Engineer: The site on human cyclin D1, in its N-terminal cyclin domain, sets greasy helical surface right beside acidic side chains. A nanobody has to cover the one without stranding the charges of the other.

The target sequence is: LRAMLKAEETCAPSVSYFKCVQKEVLPSMRKIVATWMLEVCEEQKCEEEVFPLAMNYLDRFLSLEPVKKSRLQLLGATCMFVASKMKETIPLTAEKLCIYTDNSIRPEELLQMELLLVNKLKWNL

The starting nanobody is: EVQLVESGGGLVKPGGSLRLSCAASGFIFRIYQMAWFRQAPGKEREFVSAINMSGGTNYADSVKGRFTISRDNAKNSLYLQMNSLRAEDTAVYYCARIKLLNFGLGVEDFDYWGQGTLVTVSS

Predicted complex (target, then binder):
């Protein structure tokens, strides 16, 4: 409830964060990252709830923080990491997710981004 | 090792059709956006078409309506159906893999390229 009220004060719908919050992230880039996230979830046969929850985390974070386009994949991977831990009996590992980034992301970067993500969402997972 | 191997090029008369294929190996094909580029003699490599992981497509204006890109993730294969070919379509056609989560479709956004297959459209 309180989070909904705060979103209304600055940026309400997910589309509006492209105008109000984000400088580099465009709707086309969100589509590309979301498509990649879906394909990773399907390749790993994640629980069906993982992808929509990860997208929820992504959109909430993008509504709160400016993100450089070079870090958007790290954010997407981190959202899947957290969503998998919330919904799966055997969650995705940091090492597995880094493989899906063609090793452009190290596991320690993912863990650091996880702390930032969880903190910004105020542990409302 | 990442490999991209094009085939299906050849000589064809104007108005004709060709189907290009690209066999991919050495990577998880389904999670990459793939593209076709072409390079005419003395010209720079230019974008032709791209297809994302879920089958969404983009086309250069010069080929829109005539060319169709497709993919088969089970066969790790990328295709380009080229119809209504014109002399200006004469070029070496390259299969390319996008760098993961690169948001442009310029030459610098692709990290692996095939050897190319020659398409000649001539009377």
């Amino acid at each position: 409830l309180r989070a909904m009220l705060k979103a209304e004060e600055t940026c309400a719908p997910s589309v509006s964060y492209f105008k109000c919050v984000q400088k580099e992230v465009l709707p086309s880039m969100r589509k590309i990252v979301a498509t990649w996230m879906l394909e990773v979830c399907e390749e790993q046969k994640c629980e069906e709830e993982v992808f929509p929850l990860a997208m929820n985390y992504l959109d909430r974070f993008l509504s709160l923080e400016p993100v450089k386009k070079s870090r958007l994949q790290l954010l997407g991977a981190t959202c899947m990491f957290v969503a998998s831990k919330m919904k799966e009996t055997i969650p995705l590992t940091a090492e597995k997710l880094c493989i899906y980034t063609d090793n452009s992301i190290r596991p320690e970067e993912l863990l650091q981004m996880e702390l930032l993500l969880v903190n910004k969402l105020k542990w409302n997972l | 090792e990442v490999q991209l191997v094009e085939s299906g090029g050849g000589l064809v008369k104007p108005g004709g059709s060709l189907r290009l294929s690209c066999a991919a190996s050495g990577f998880i094909f389904r999670i990459y956006q793939m593209a076709w580029f072409r390079q005419a003699p003395g010209k720079e490599r230019e974008f032709v078409s791209a297809i994302n992981m879920s089958g969404g497509t983009n086309y250069a204006d010069s080929v829109k309506g005539r060319f169709t890109i497709s993919r088969d993730n089970a066969k790790n294969s990328l295709y380009l159906q080229m119809n209504s070919l014109r002399a200006e379509d004469t070029a070496v056609y390259y299969c390319a893999r996008i760098k993961l989560l690169n948001f442009g479709l310029g030459v610098e956004d692709f990290d692996y390229w095939g050897q190319g297959t020659l398409v000649t459209v001539s009377s």

How do the two meet?

Analyst: Every structure and outcome here is a computed prediction, untested by experiment. Numbering runs sequentially along each chain, not by an antibody scheme. In the binder's CDR1, R30 forms salt bridges with target E39, E42 and E43, flanked by binder I28 and I31. In CDR2, M53 rests on target T35, W36 and E39. CDR3 lays L101 and F103 around target I32 and V33, and pairs R97 with D102 in a target loop.

Engineer: What happens with N52D and L100G?

Analyst: Binder N52 has no steady contact, while L100 lies against target T101 and D102. Predicted affinity increases, and this design becomes the baseline. D52 also lacks a steady contact and G100 only grazes target D102, but binder Y32 now packs against that aspartate and hydrogen-bonds to it. Removing the leucine may make room for the tyrosine, though this design cannot separate the two swaps.

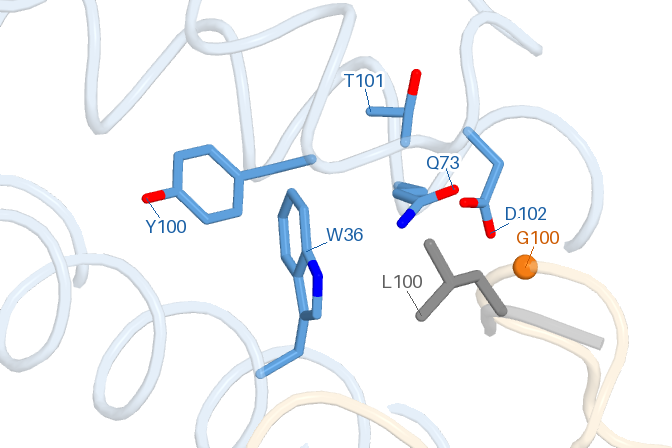
L100G near target W36, Q73, T101 and D102, with the old side chain gray, the new one orange and target residues blue. Dashes in these pictures mark polar contacts in a single prediction; the text follows the consensus of the predictions, so the two can differ.

Engineer: And Y32N with G100Y?

Analyst: Binder Y32 holds that hydrogen bond to target D102, which G100 brushes. The pair is predicted to bind worse. N32 has no steady partner, the new tyrosine leans on target S104, and binder I28, I31 and M53 each lose some packing. The missing hydrogen bond, the added bulk or both could be responsible.

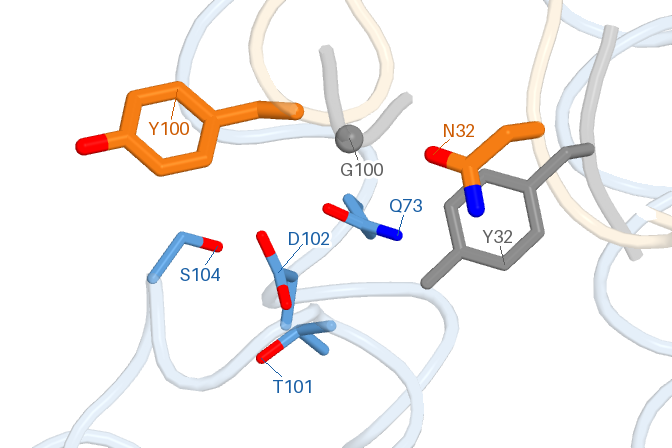
G100Y and Y32N beside target Q73, T101, D102 and S104.

Engineer: What about R97K and F103A?

Analyst: R97 forms the salt bridge to target D102, and F103 covers target M29, I32 and K69. This design is expected to be a far weaker binder. No reliable pose emerges, so there are no new contacts to read. Alanine presumably gives up hydrophobic coverage, and lysine may pair less well than arginine.

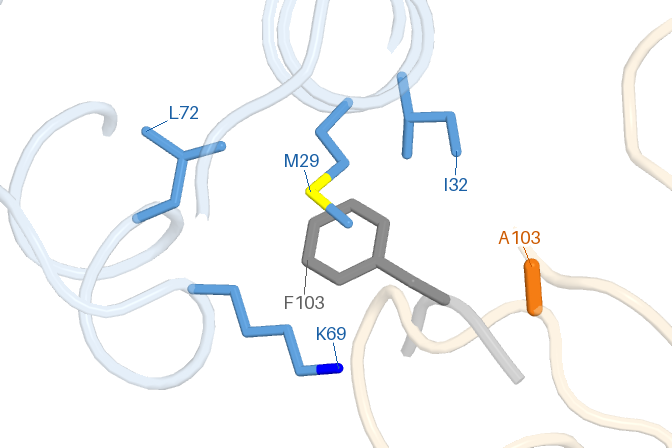
F103A among target M29, I32, K69 and L72.

Engineer: How does F103I fare alone?

Analyst: It replaces the same ring over target M29, I32 and K69, and predicted affinity decreases. Of those partners, isoleucine keeps only M29, and binder Y32 loses its packing on target D102. Being hydrophobic seems insufficient here, since a short, branched side chain cannot span what the flat ring does.

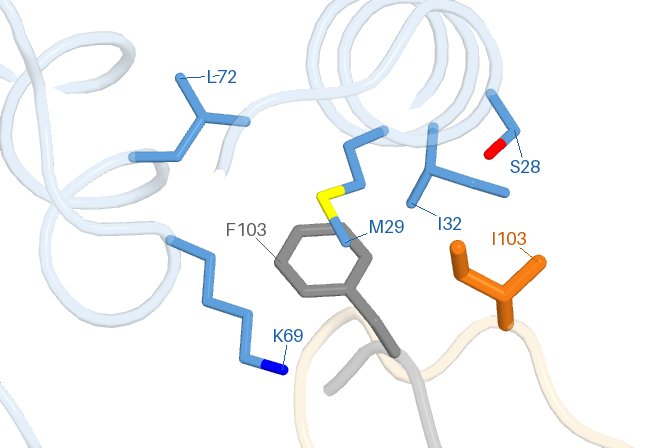
F103I with target S28, M29, I32, K69 and L72.

Engineer: What does M53T do?

Analyst: In the baseline, M53 sits against target T35 and W36. The swap is computed to be unfavorable. Threonine reaches only T35, and although contacts appear elsewhere with target K31, I32 and Q73, they apparently do not make up for leaving the tryptophan.

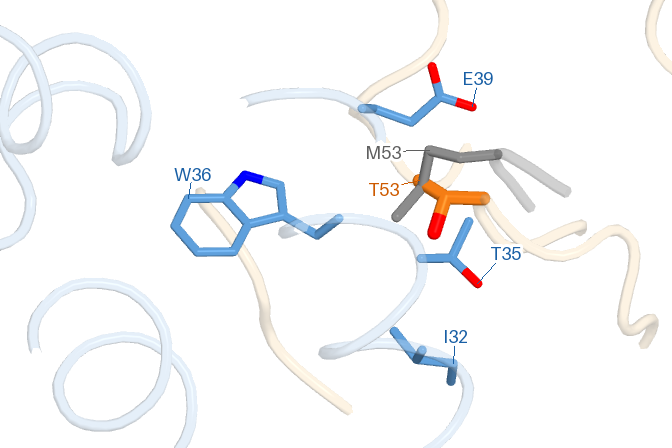
M53T facing target I32, T35, W36 and E39.

Engineer: Suppose Y32H comes with M53K.

Analyst: Binder Y32 bonds to target D102, and M53 covers target T35 and W36. Predicted affinity decreases sharply, and the binder has no dependable placement. A charge on that largely nonpolar patch is probably costly, and the shorter histidine may miss the aspartate, but their shares are unknown.

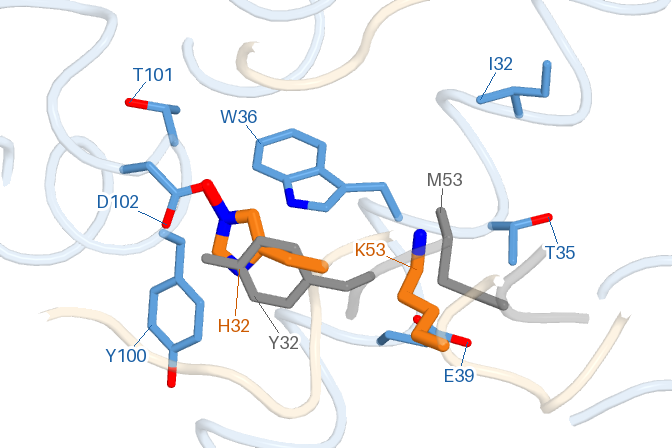
M53K and Y32H near target T35, W36, E39 and D102.

Engineer: How about R30N plus F103S?

Analyst: R30 pairs with target E39, E42 and E43, while F103 rests on target M29, I32 and K69. Together the swaps are predicted to destabilize the complex greatly, leaving the pose uncertain. Small, neutral polar residues likely replace neither the charge pairing nor the nonpolar surface.

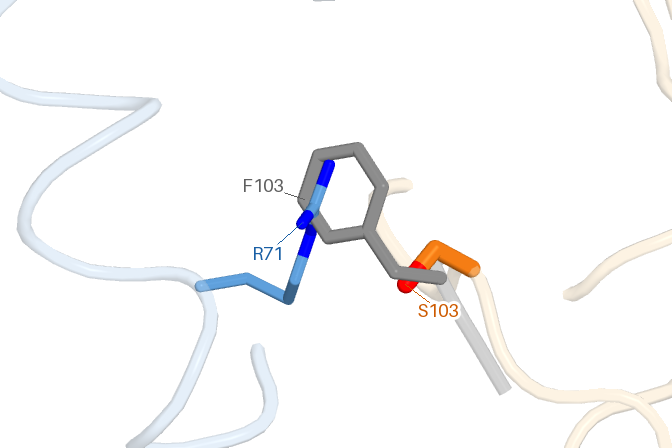
F103S near target R71, with the old binder superimposed on the new pose.

Engineer: And I31K with F103Y?

Analyst: Binder I31 touches target E39 and Y100, and F103 again starts on target M29, I32 and K69. This design is predicted to bind worse. The pose shifts, and the new lysine pairs with target E39 while binder R30 loses that bridge. The tyrosine trades target I32 for S70, and binder I28 loses its packing. The new salt bridge thus seems to displace an existing one, though either swap could drive the shift.

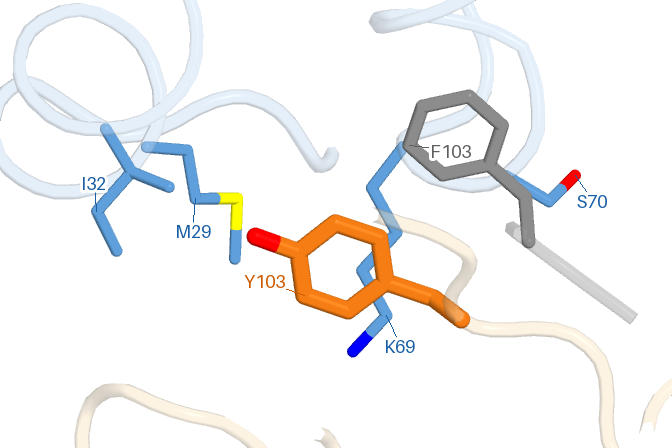
F103Y by target M29, I32, K69 and S70, with the old binder overlaid on the new pose.

Engineer: What comes of R97Y and L101N?

Analyst: R97 pairs with target D102, and L101 nestles among target I32, V33, W36 and Q73. The combination is computed to be strongly unfavorable. Y97 hydrogen-bonds to D102 but offers no countercharge. N101 keeps target W36 and Q73 while leaving I32 and V33, and CDR1 loses contacts too. The new polar contacts probably cannot repay the lost salt bridges and hydrophobic burial.

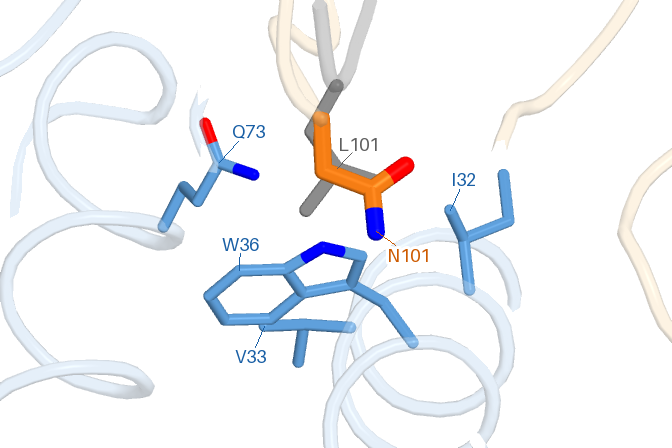
L101N amid target I32, V33, W36 and Q73.

Engineer: What about M53L?

Analyst: The methionine contacts target T35 and W36. With leucine, the design is predicted to bind better and becomes the baseline. L53 keeps both partners and adds target I32. Binder D52, S54 and L101 gain contacts as well, but those also appear with threonine. The likelier explanation is therefore leucine's own fit, bridging target I32 and W36.

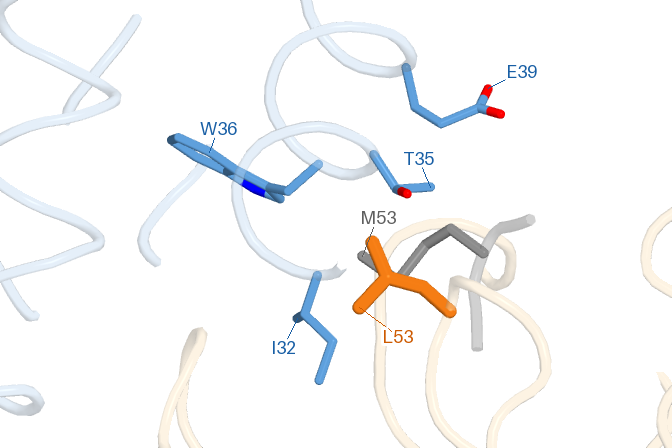
M53L facing target I32, T35, W36 and E39.

Engineer: How do I31L and S54W compare with that baseline?

Analyst: Binder I31 now lies on target W36 and E39, and S54 on target K31 and T35. A weaker binder is expected. L31 adds target Y100, while W54 keeps target K31 and exchanges T35 for I32. These contacts do not explain the decline, and neither swap is isolated.

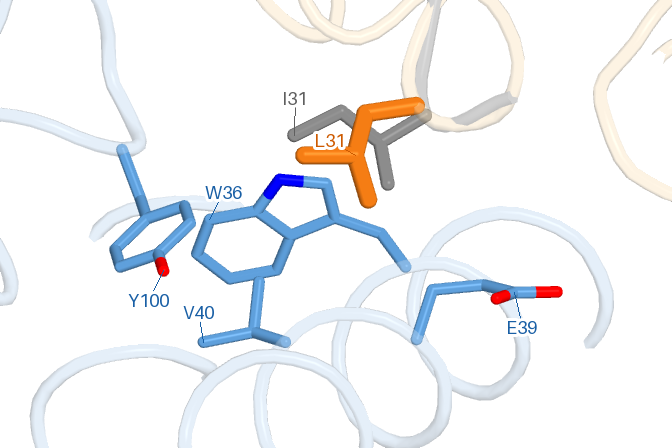
I31L alongside target W36, E39, V40 and Y100.

Engineer: And R97N by itself?

Analyst: The arginine supplies the salt bridge to target D102. Replacing it is predicted to destabilize the complex. N97 finds no steady contact, and binder I31 and F103 lose target W36 and K69, respectively. The backbone of binder G100 picks up a hydrogen bond to D102, apparently a poor substitute for a positive charge.

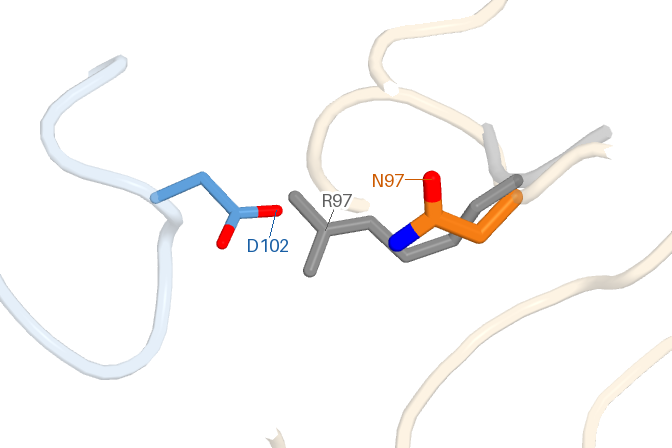
R97N opposite target D102.

Engineer: What does G100R give?

Analyst: Binder G100 only skims target Q73, T101 and D102. Predicted affinity decreases with arginine there. It settles against target S104 without forming a salt bridge to D102, and the same I31 and F103 contacts disappear. A nearby opposite charge does not guarantee pairing, and the bulk may nudge the loop out of place.

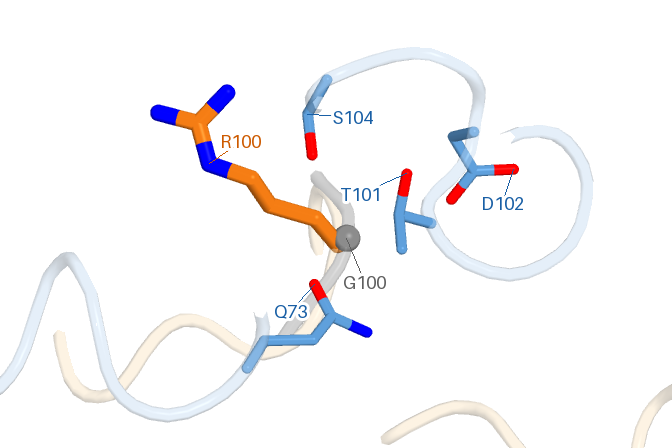
G100R near target Q73, T101, D102 and S104.

Engineer: How does I28H turn out?

Analyst: Binder I28 leans on target E43. The histidine design is predicted to bind worse. H28 scarcely reaches that glutamate, and salt bridges vanish from binder R30 to target E43 and from binder R97 to target D102. Aliphatic packing at this edge may help hold the charged pairs in register.

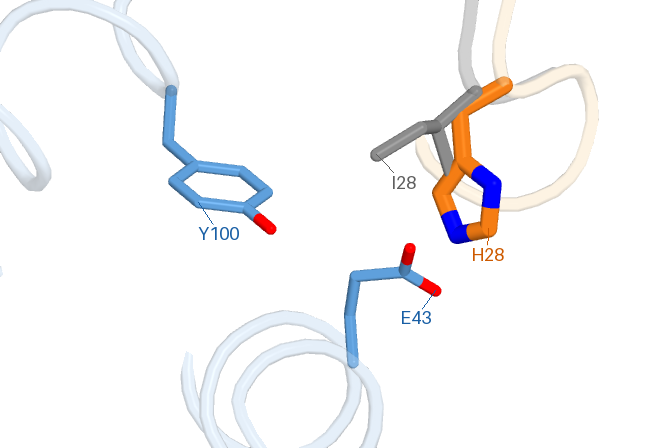
I28H beside target E43 and Y100.

Engineer: What about L101Y?

Analyst: L101 contacts target I32, V33, W36 and Q73, with a backbone hydrogen bond to Q73. This swap is computed to be unfavorable. Tyrosine hydrogen-bonds to the backbone of target M29 and V33, but loses W36 and the bond to Q73. As with asparagine, new polar chemistry seems no match for leucine's fit across the whole patch.

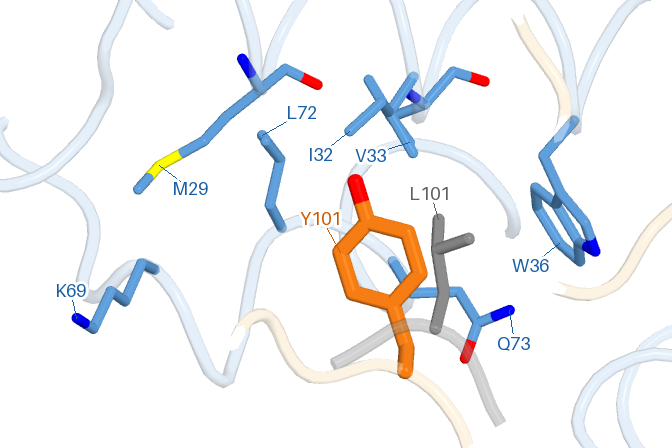
L101Y among target M29, I32, V33, W36 and Q73.

Engineer: And I28L together with D52F?

Analyst: Binder I28 touches target E43, and D52 touches target I32. The pair is predicted to stabilize the complex, so both enter the baseline. L28 reaches target Y100 as well as E43, and F52 rests on I32. A phenyl ring plausibly suits that isoleucine better than a carboxylate does, and leucine may fill the edge more fully, but the credit cannot be divided.

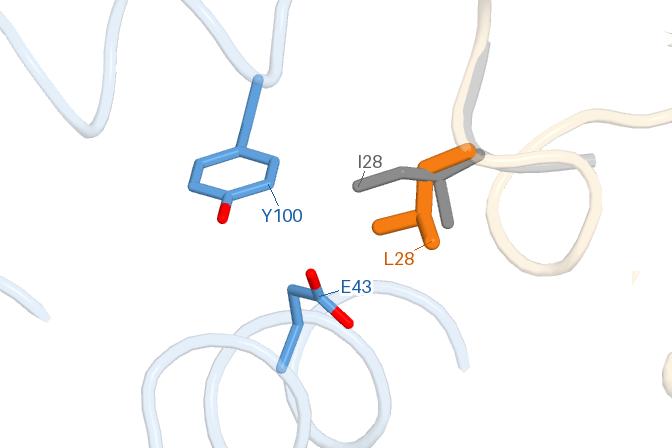
I28L beside target E43 and Y100.

Engineer: Where do L53F and L101A lead?

Analyst: Binder L53 covers target I32, T35 and W36, and binder L101 meets target I32, V33, W36 and Q73. The design is predicted to bind far worse, with no trustworthy pose. The ring may crowd one side of this patch while alanine leaves a gap on the other, though either alone might account for the drop.

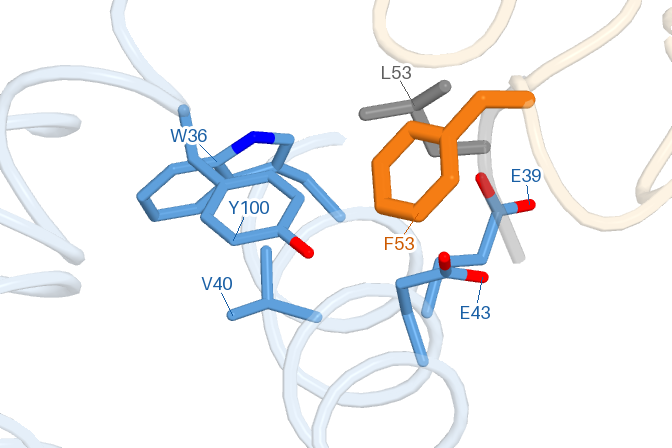
L53F near target W36, E39, V40, E43 and Y100, with the old binder superimposed on the new pose.

Engineer: What happens with G100L?

Analyst: Here binder G100 lightly brushes target Q73 and D102. Restoring the starting leucine is expected to give a weaker binder. It packs against target Q73, T101 and D102, yet binder Y32 loses its hold on D102 and L101 loses target V33. This single swap supports the idea that glycine helps by leaving room for its neighbors.

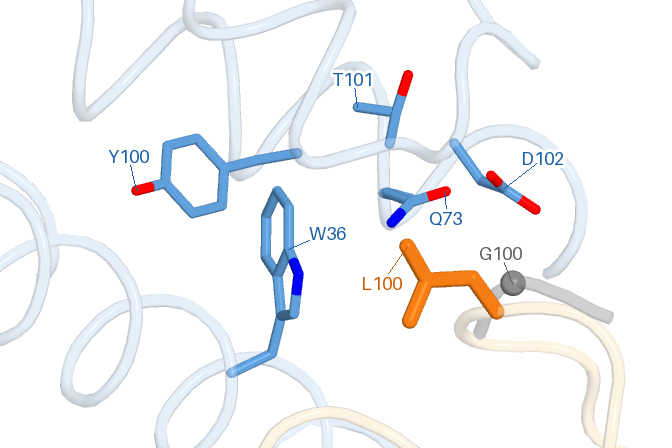
G100L near target W36, Q73, Y100, T101 and D102.

Engineer: Which design comes out best overall?

Analyst: The baseline carrying I28L, N52F, M53L and L100G relative to the start. It is predicted to bind far better than the starting nanobody, and its interface is modelled with confidence.

Its sequence is: EVQLVESGGGLVKPGGSLRLSCAASGFLFRIYQMAWFRQAPGKEREFVSAIFLSGGTNYADSVKGRFTISRDNAKNSLYLQMNSLRAEDTAVYYCARIKGLNFGLGVEDFDYWGQGTLVTVSS

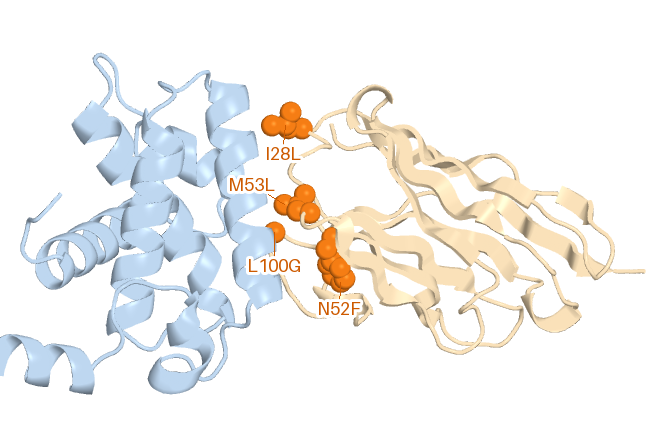
The whole final complex, with the target pale blue, the binder pale orange and the side chains that differ from the start as orange spheres.

Engineer: So what does this target want from a binder?

Analyst: The predictions favor closely fitted nonpolar side chains over target M29, I32, V33 and W36: leucines at binder positions 53 and 101, phenylalanine at 103 and perhaps another at 52. They also favor arginines opposite the acids, with binder R30 facing target E39 and E43 between aliphatic residues at 28 and 31, and binder R97 facing target D102. Binder Y32 adds a hydrogen bond to that aspartate, apparently helped by glycine at 100. They disfavor bulk at 100, small or polar replacements on the hydrophobic patch, and new contacts that come at the expense of the existing salt bridges.